The target is a DNA-binding NarL/FixJ family response regulator from Crossiella, or possibly one domain of it.

Target sequence: MRFGGGGRVRAVLISGAPAMCEQLRLQLRFGDRVEVVDTVSACADGVPATRLYRPAVVVLSLGNRRGGCCRHLVRPLSMLAPVLVIIDRPDVPLVPKLLAAGARSFLVRGEYTVDELVNATTATARNIVHLSPAAATVLVDLLYARPVNVPF

Starting minibinder sequence: GFYDKLVKKFEKLHKKNPGDPKKAIRKMVKYLKKKRKKAEKEGDEDYEALDSNNVIKEAIDLVIKLAGLPSAMPALEEVFAELN

This is the structural model for those sequences.
Amino acid sequence: MRFGGGGRVRAVLISGAPAMCEQLRLQLRFGDRVEVVDTVSACADGVPATRLYRPAVVVLSLGNRRGGCCRHLVRPLSMLAPVLVIIDRPDVPLVPKLLAAGARSFLVRGEYTVDELVNATTATARNIVHLSPAAATVLVDLLYARPVNVPF
Amino acid sequence: GFYDKLVKKFEKLHKKNPGDPKKAIRKMVKYLKKKRKKAEKEGDEDYEALDSNNVIKEAIDLVIKLAGLPSAMPALEEVFAELN
């Protein structure tokens, strides 16, 4: 049985900036694979919107120039839905901490295409990890720097 | 909104530079950088957000797609390969 009009991945977009929410909504429209059910431009509204709409994925954009950073939302959001985090390049060192908080996937602002954004969103909805190369590099470097004390 | 204005600007640049999408894209880059510098003084959040070559590339990528000009996409990659 085919998915009908509800076969698209339902997503909630959260950013501290309305302009970023508009950009992401327009980008995710391509390919008709993602249905953006709500956009939230204030951190305080992020968890309530996610509870209300029960999306398959939350796209959380951090690192705006003004307004508060919503990175504290990663843990409560991850309890409700898989979270794809979009971060600025200087904040890439936070990836391990955000992963430990429950983030599923990471993209770096300015370092992805529209197609990659759509693919990362749909993959994350299925609990498949998507990592921009910079995010993956930080995680690999962290593993190499860690002393290995495994008895076996 | 904001992207409607950018689409109209790019369509004009594309029309003014027939057969040379790289030139249209280079002019769009210059336009956005100029607007970003002006916006830093005036507090225009939309243009201020265009604060790196990579973010500008993402914006132009979206503009090309919204304008329905996919033939310009290889030129976008070429222009930003030269800048990065």

However plausible they look, all the structures and binding effects here are computed, not measured.

Q: What does L62D, in the binder's fourth helix, do to the starting design?

A: It is predicted to diminish binding sharply. In the starting design, our reference, Leu62 nestles among the target's Gln23, Leu26, Gln27 and Phe30. With aspartate there, the binder cannot be placed reliably. A short, charged side chain probably suits this partly greasy patch poorly, since it sheds water at a cost.

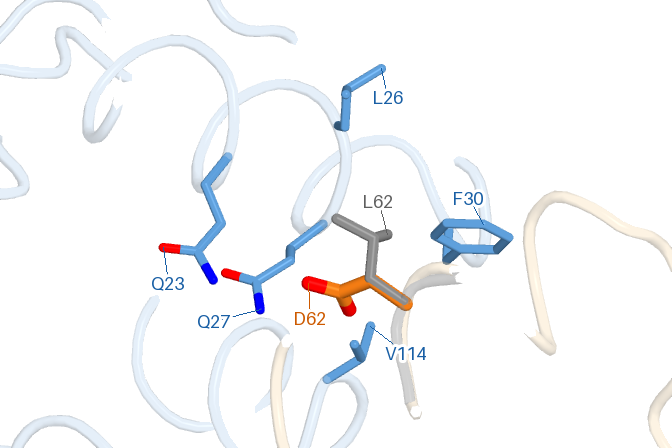
L62D laid onto the reference pose near target Gln23, Leu26, Gln27 and Phe30, with the old side chain gray, the new one orange and target residues blue. Each close-up shows one of several predicted models, with close polar atoms joined by dashes; some don't hold up in repeat predictions, and the text doesn't count them.

Q: How does an aromatic ring fare there, with L62F?

A: The mutation is computed to be strongly unfavorable, and the docking is uncertain. Phenylalanine is hydrophobic too, but its broad, rigid ring may not fit where leucine meets the target's Leu26 and Phe30.

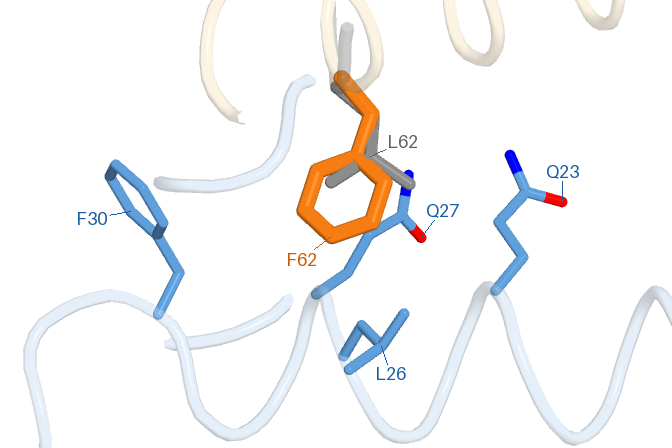
L62F beside target Gln23, Leu26, Gln27 and Phe30.

Q: What about L62M?

A: This is also predicted to diminish binding greatly, with no dependable model of the complex. Methionine is close to leucine in size but unbranched and more flexible, which suggests that the patch selects for shape as well as greasiness.

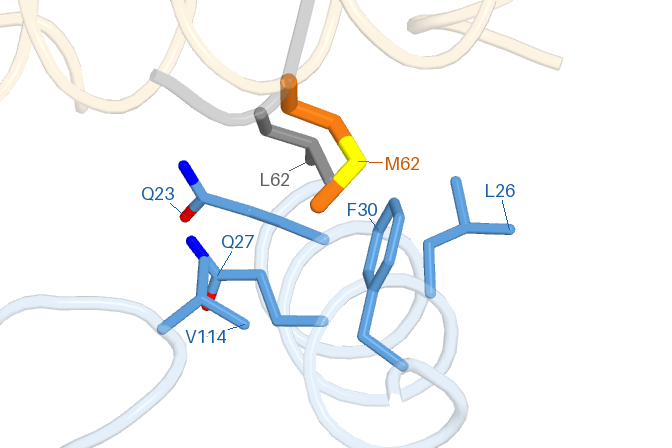
L62M with target Gln23, Leu26, Gln27, Phe30 and Val114.

Q: What happens when E58G removes a side chain from the fourth helix?

A: Predicted binding is essentially unchanged. The binder's Glu58 lies against the target's Gly110 and Tyr112 and hydrogen-bonds to the backbone of Gly110 and Glu111. Glycine only grazes target Gln27 and Val114, and the binder's Leu62 and Leu66 lose their packing with Phe30. The glutamate apparently contributes less than its contacts suggest. The reference stays.

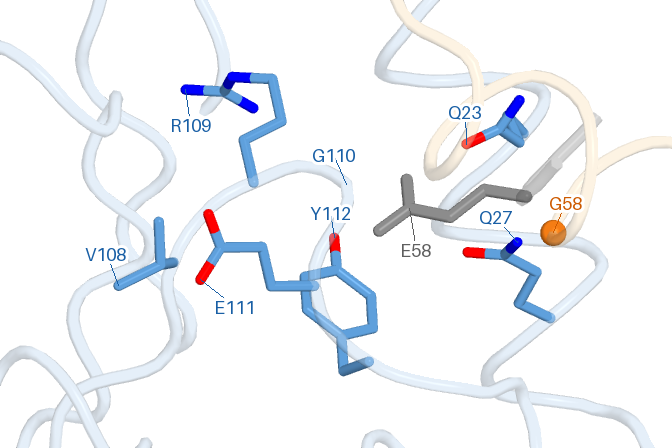
E58G near target Gln23, Gln27 and the stretch from Val108 to Tyr112.

Q: And if the same position takes isoleucine, in E58I?

A: The computed effect is highly unfavorable, leaving the binder's placement in doubt. Since glycine is tolerated, losing the glutamate's hydrogen bonds is unlikely to be the whole cause. A bulky, nonpolar group that branches near the backbone may sit badly beside the target's polar loop.

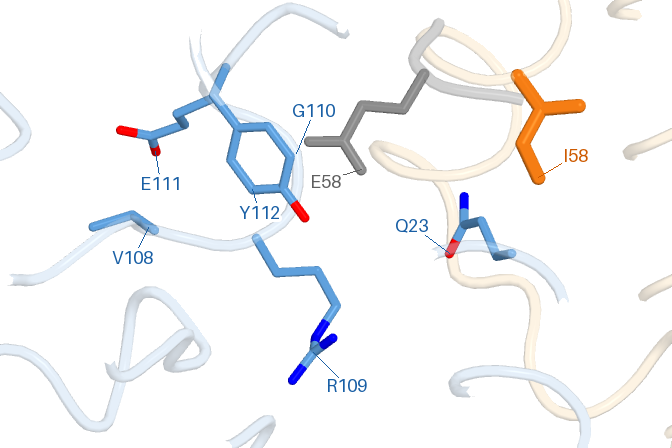
E58I laid onto the reference pose, with target Gln23 and Val108 through Tyr112.

Q: What comes of L66F, farther along that helix?

A: It is predicted to diminish binding. The binder's Leu66 rests against the target's Phe30. Pairing two aromatic rings can be productive, but this mutant has no convincing binding mode, perhaps because the larger side chain lacks room.

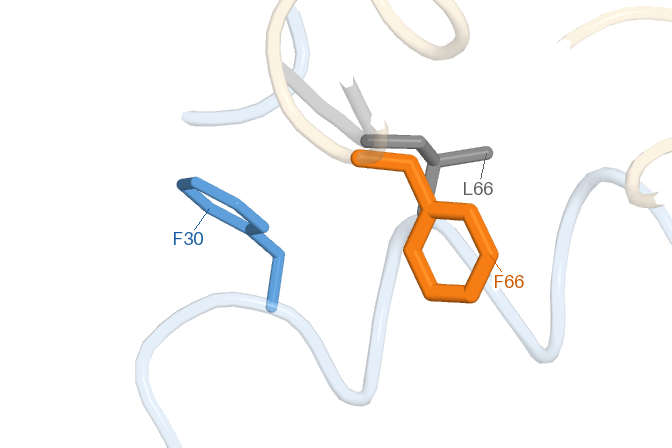
L66F next to target Phe30.

Q: How does N54Q, earlier in the fourth helix, turn out?

A: The change is computed to be unfavorable. The binder's Asn54 sits against the target's Gly110, whereas the glutamine mutant cannot be docked with confidence. The amide is retained, so the extra length may be awkward so near the target's backbone.

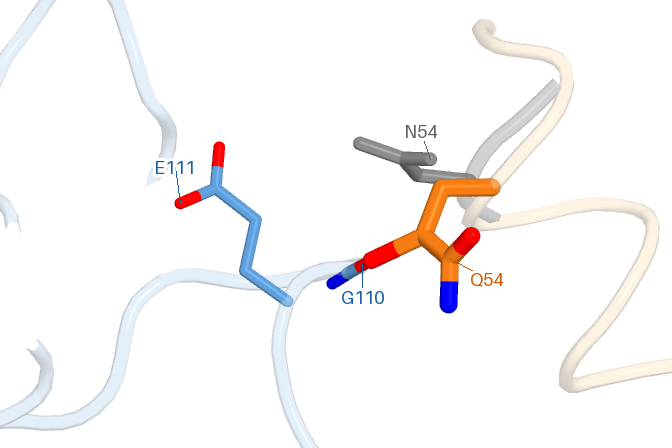
N54Q beside target Gly110 and Glu111.

Q: What is the effect of A59H, also in the fourth helix?

A: It is computed to be roughly neutral. Histidine, like the alanine it replaces, just brushes the target's Gln23. Hydrogen bonds from binder Tyr3 to Gln23 and from binder Glu58 to the target's Glu111 backbone disappear at no clear cost. The mutation is not kept.

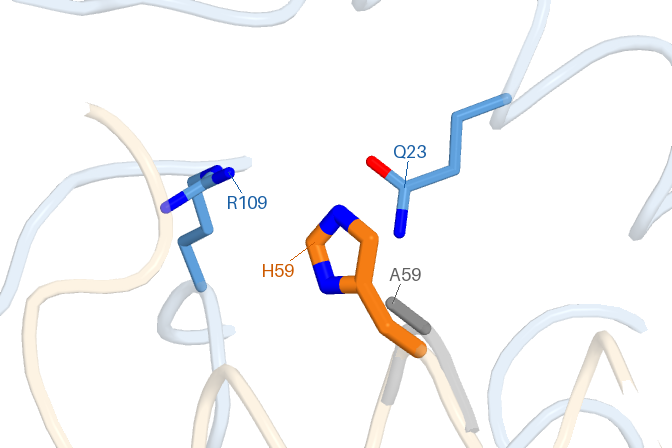
A59H with target Gln23 and Arg109.

Q: What does serine do at binder position 58, in E58S?

A: It is predicted to boost binding. Ser58 gives up the glutamate's contacts with the target loop at Gly110 to Tyr112 and hydrogen-bonds to the target's Gln27 instead. The binder's Tyr3 also gains packing against target Glu22. Set beside glycine and isoleucine, this suggests that a small polar group suits the site. The mutant becomes the reference.

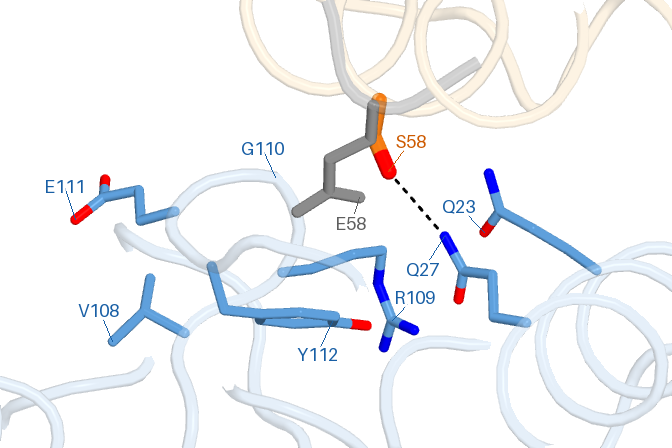
E58S among target Gln23, Gln27 and Val108 through Tyr112.

Q: What about serine at binder position 62, with L62S?

A: A large loss of binding is predicted, and no trustworthy complex emerges. Serine is probably too small and polar to replace leucine against the target's Leu26 and Phe30. Because it is uncharged, the earlier aspartate result likely reflects more than charge.

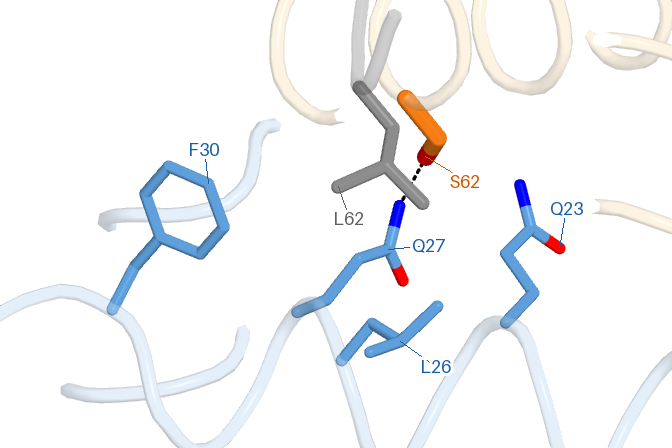
L62S facing target Gln23, Leu26, Gln27 and Phe30.

Q: What follows from G1S, at the binder's N-terminus?

A: This mutation is computed to be favorable. Gly1 makes only glancing contact with the target's Glu22, while Ser1 hydrogen-bonds to it, and a hydroxyl is a natural partner for a carboxylate. Elsewhere, binder Ala49 settles against target Met20 and binder Ser58 gains a hydrogen bond to target Gln23, so the benefit may be spread across the interface. G1S joins E58S in the reference.

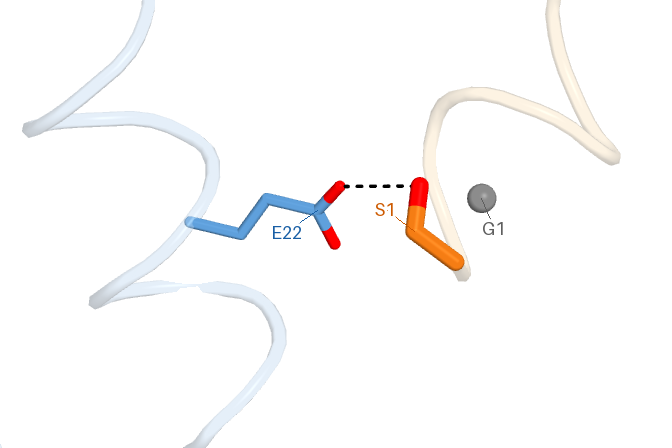
G1S beside target Glu22.

Q: How does leucine fare at binder position 59, in A59L?

A: It is predicted to diminish binding severely, and the model no longer places the binder reliably. Ala59 only skims the target's Gln23. Histidine was tolerated on an earlier reference, so size alone is a poor explanation, and the contacts do not supply a better one.

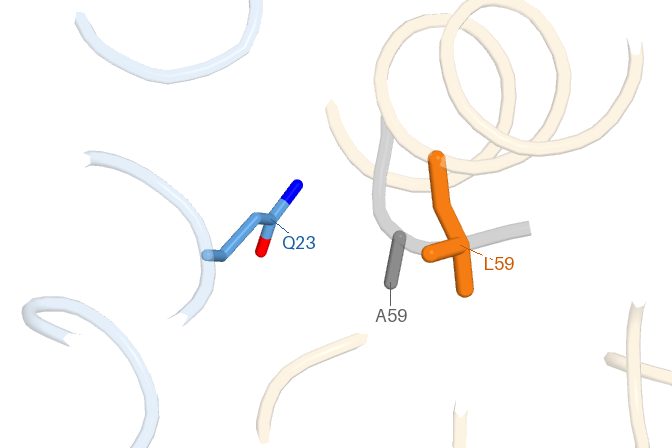
A59L near target Gln23.

Q: What does L66T do?

A: Computed binding takes a strongly unfavorable turn. Threonine hardly reaches the target's Phe30, which leucine covered, and binder Ser58 loses its hydrogen bonds to target Gln23 and Gln27. Together with L66F, this suggests that the position needs a nonpolar side chain of about leucine's reach.

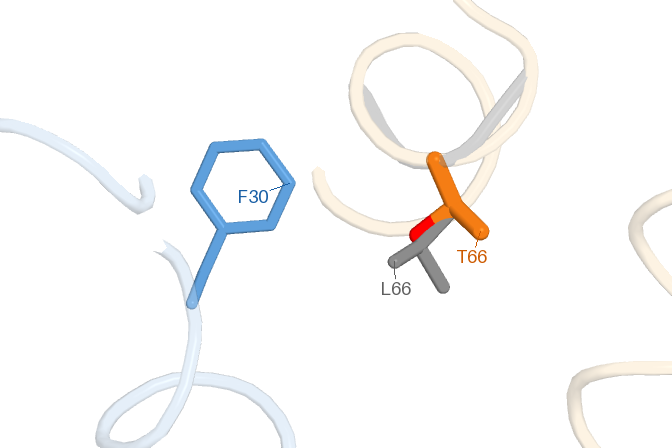
L66T at target Phe30, with the old binder laid onto the new pose.

Q: What happens with leucine's isomer, in L62I?

A: The mutation is predicted to diminish binding markedly, with the docking unresolved. Isoleucine has the same atoms but branches nearer the backbone. Leucine's particular shape seems to matter for its fit among the target's Gln23, Leu26, Gln27 and Phe30.

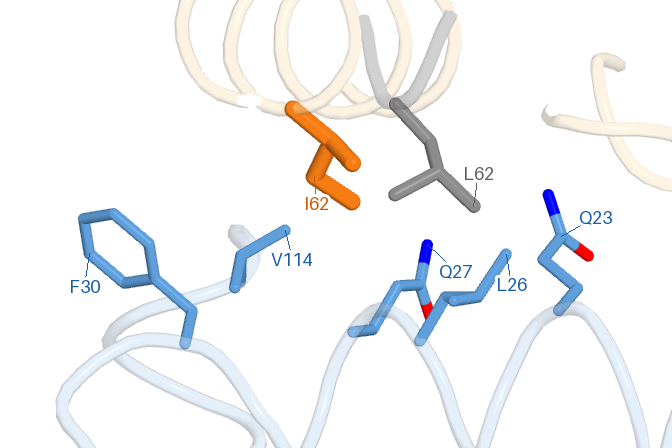
L62I with target Gln23, Leu26, Gln27, Phe30 and Val114.

Q: How does L62F behave now that the reference carries G1S+E58S?

A: It is again computed to be very unfavorable, though this time the binder adopts a shifted pose. Phe62 contacts the target's Leu26, Gln27, Phe30 and Val114, but leaves Gln23. The binder's Phe2 and Asp46 backbone engage Gln23, and its Tyr3 switches its hydrogen bond from Gln23 to Gln27. Both Ser1 and Tyr3 lose their hold on target Glu22. The ring appears to fit only by displacing the binder, and the new contacts do not seem to compensate.

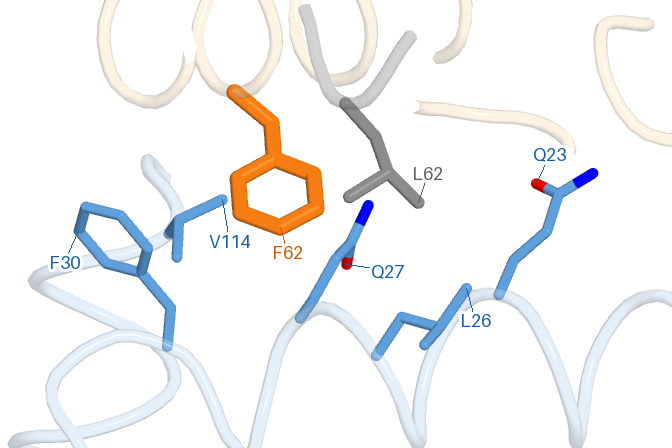
L62F among target Gln23, Leu26, Gln27, Phe30 and Val114.

Q: What is the result of A49V, in the binder's third helix?

A: Valine is predicted to boost binding. Like alanine, it leans against the target's Met20, so the partner is unchanged. Its extra methyl groups plausibly cover more of that hydrophobic side chain. A49V is added to the reference.

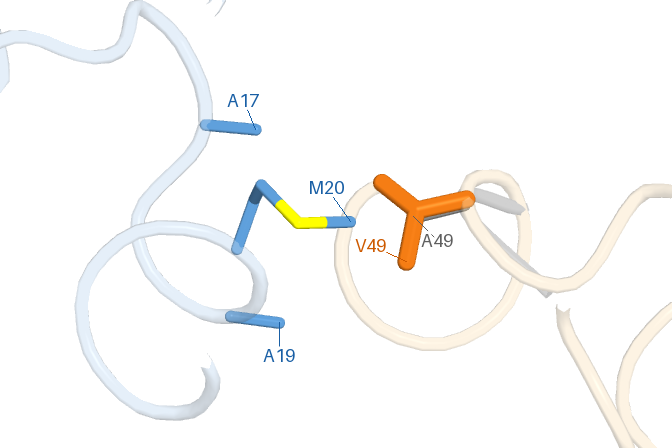
A49V near target Ala17, Ala19 and Met20.

Q: What does lengthening an acidic side chain in the fourth helix, with D61E, do?

A: The computed effect is favorable. Binder Asp61 scarcely reaches the target's Val114, whereas Glu61 lies against Thr113 and Val114 and hydrogen-bonds to the Val114 backbone. The added methylene likely brings the carboxylate within range. Binder Ser58 loses its hydrogen bond to target Gln27, yet the mutant comes out ahead and becomes the reference.

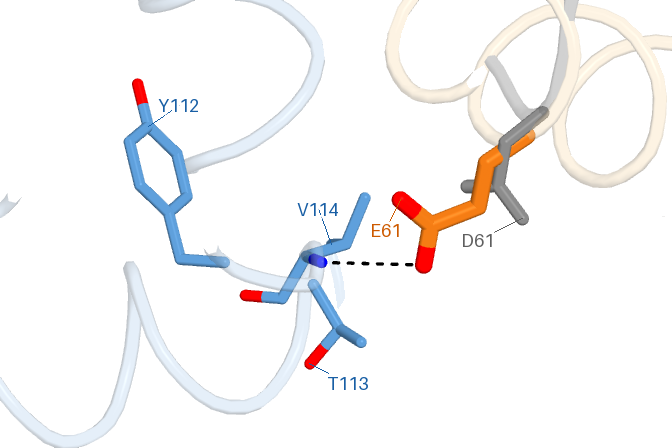
D61E beside target Tyr112, Thr113 and Val114.

Q: What if that glutamate becomes methionine, in E61M?

A: This is predicted to diminish binding substantially. Methionine makes only faint contact with the target's Tyr112 and Thr113, and the packing and backbone hydrogen bond at Val114 are gone. Binder Ser58 regains a hydrogen bond to target Gln23, apparently to little avail. The position seems to need a good hydrogen-bond acceptor as well as length, so Glu61 stays.

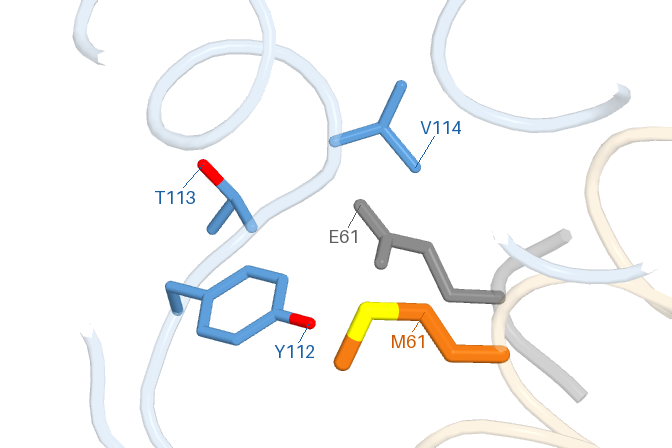
E61M beside target Tyr112, Thr113 and Val114.

The best design overall carries G1S+A49V+E58S+D61E. It is predicted to bind far better than the start, and its interface is modelled with confidence.

Final sequence: SFYDKLVKKFEKLHKKNPGDPKKAIRKMVKYLKKKRKKAEKEGDEDYEVLDSNNVIKSAIELVIKLAGLPSAMPALEEVFAELN

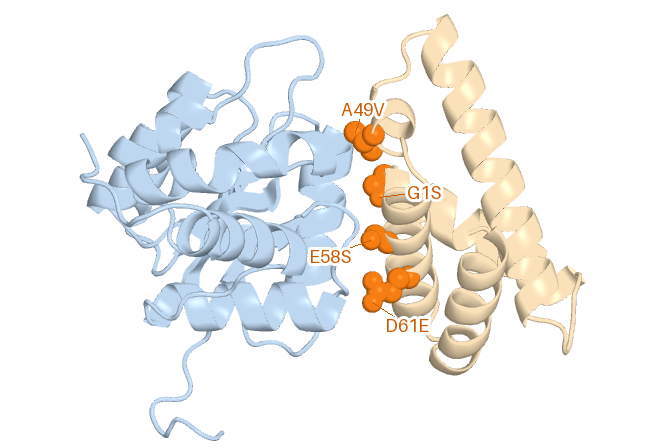
The final complex, with the target pale blue, the binder pale orange and the side chains that differ from the start as orange spheres.

For this target, the predictions favor a hydrophobic anchor on the binder's fourth helix. Leu62 fits among target Gln23, Leu26, Gln27 and Phe30, and every replacement tried is strongly unfavorable, even close relatives. Leu66 covers Phe30 and does better than either phenylalanine or threonine. Binder Lys65, never mutated, also lies against Phe30 and Val114.

Around that anchor, the predictions favor small adjustments: serine at binder position 1 to hydrogen-bond with target Glu22, valine at 49 against Met20, and glutamate at 61 to reach the Val114 backbone. Position 54 prefers asparagine to glutamine beside Gly110. Serine is the best residue tried at 58, although its hydrogen bonds come and go and are absent from the final model, so its benefit may not rest on any one bond.

The final model shows other contacts that no mutant tests. Binder Phe2 and Tyr3 meet the target helix from Ala19 to Leu26, binder Asp46 touches Ala19, binder Val55 lies against Arg109, and binder Glu45 and Glu48 form salt bridges with the target's Arg66.

The predictions argue against changing either anchoring leucine, and against putting isoleucine at 58, leucine at 59 or methionine at 61. Added hydrophobic surface appears to help only where the target offers a nonpolar partner and room to meet it.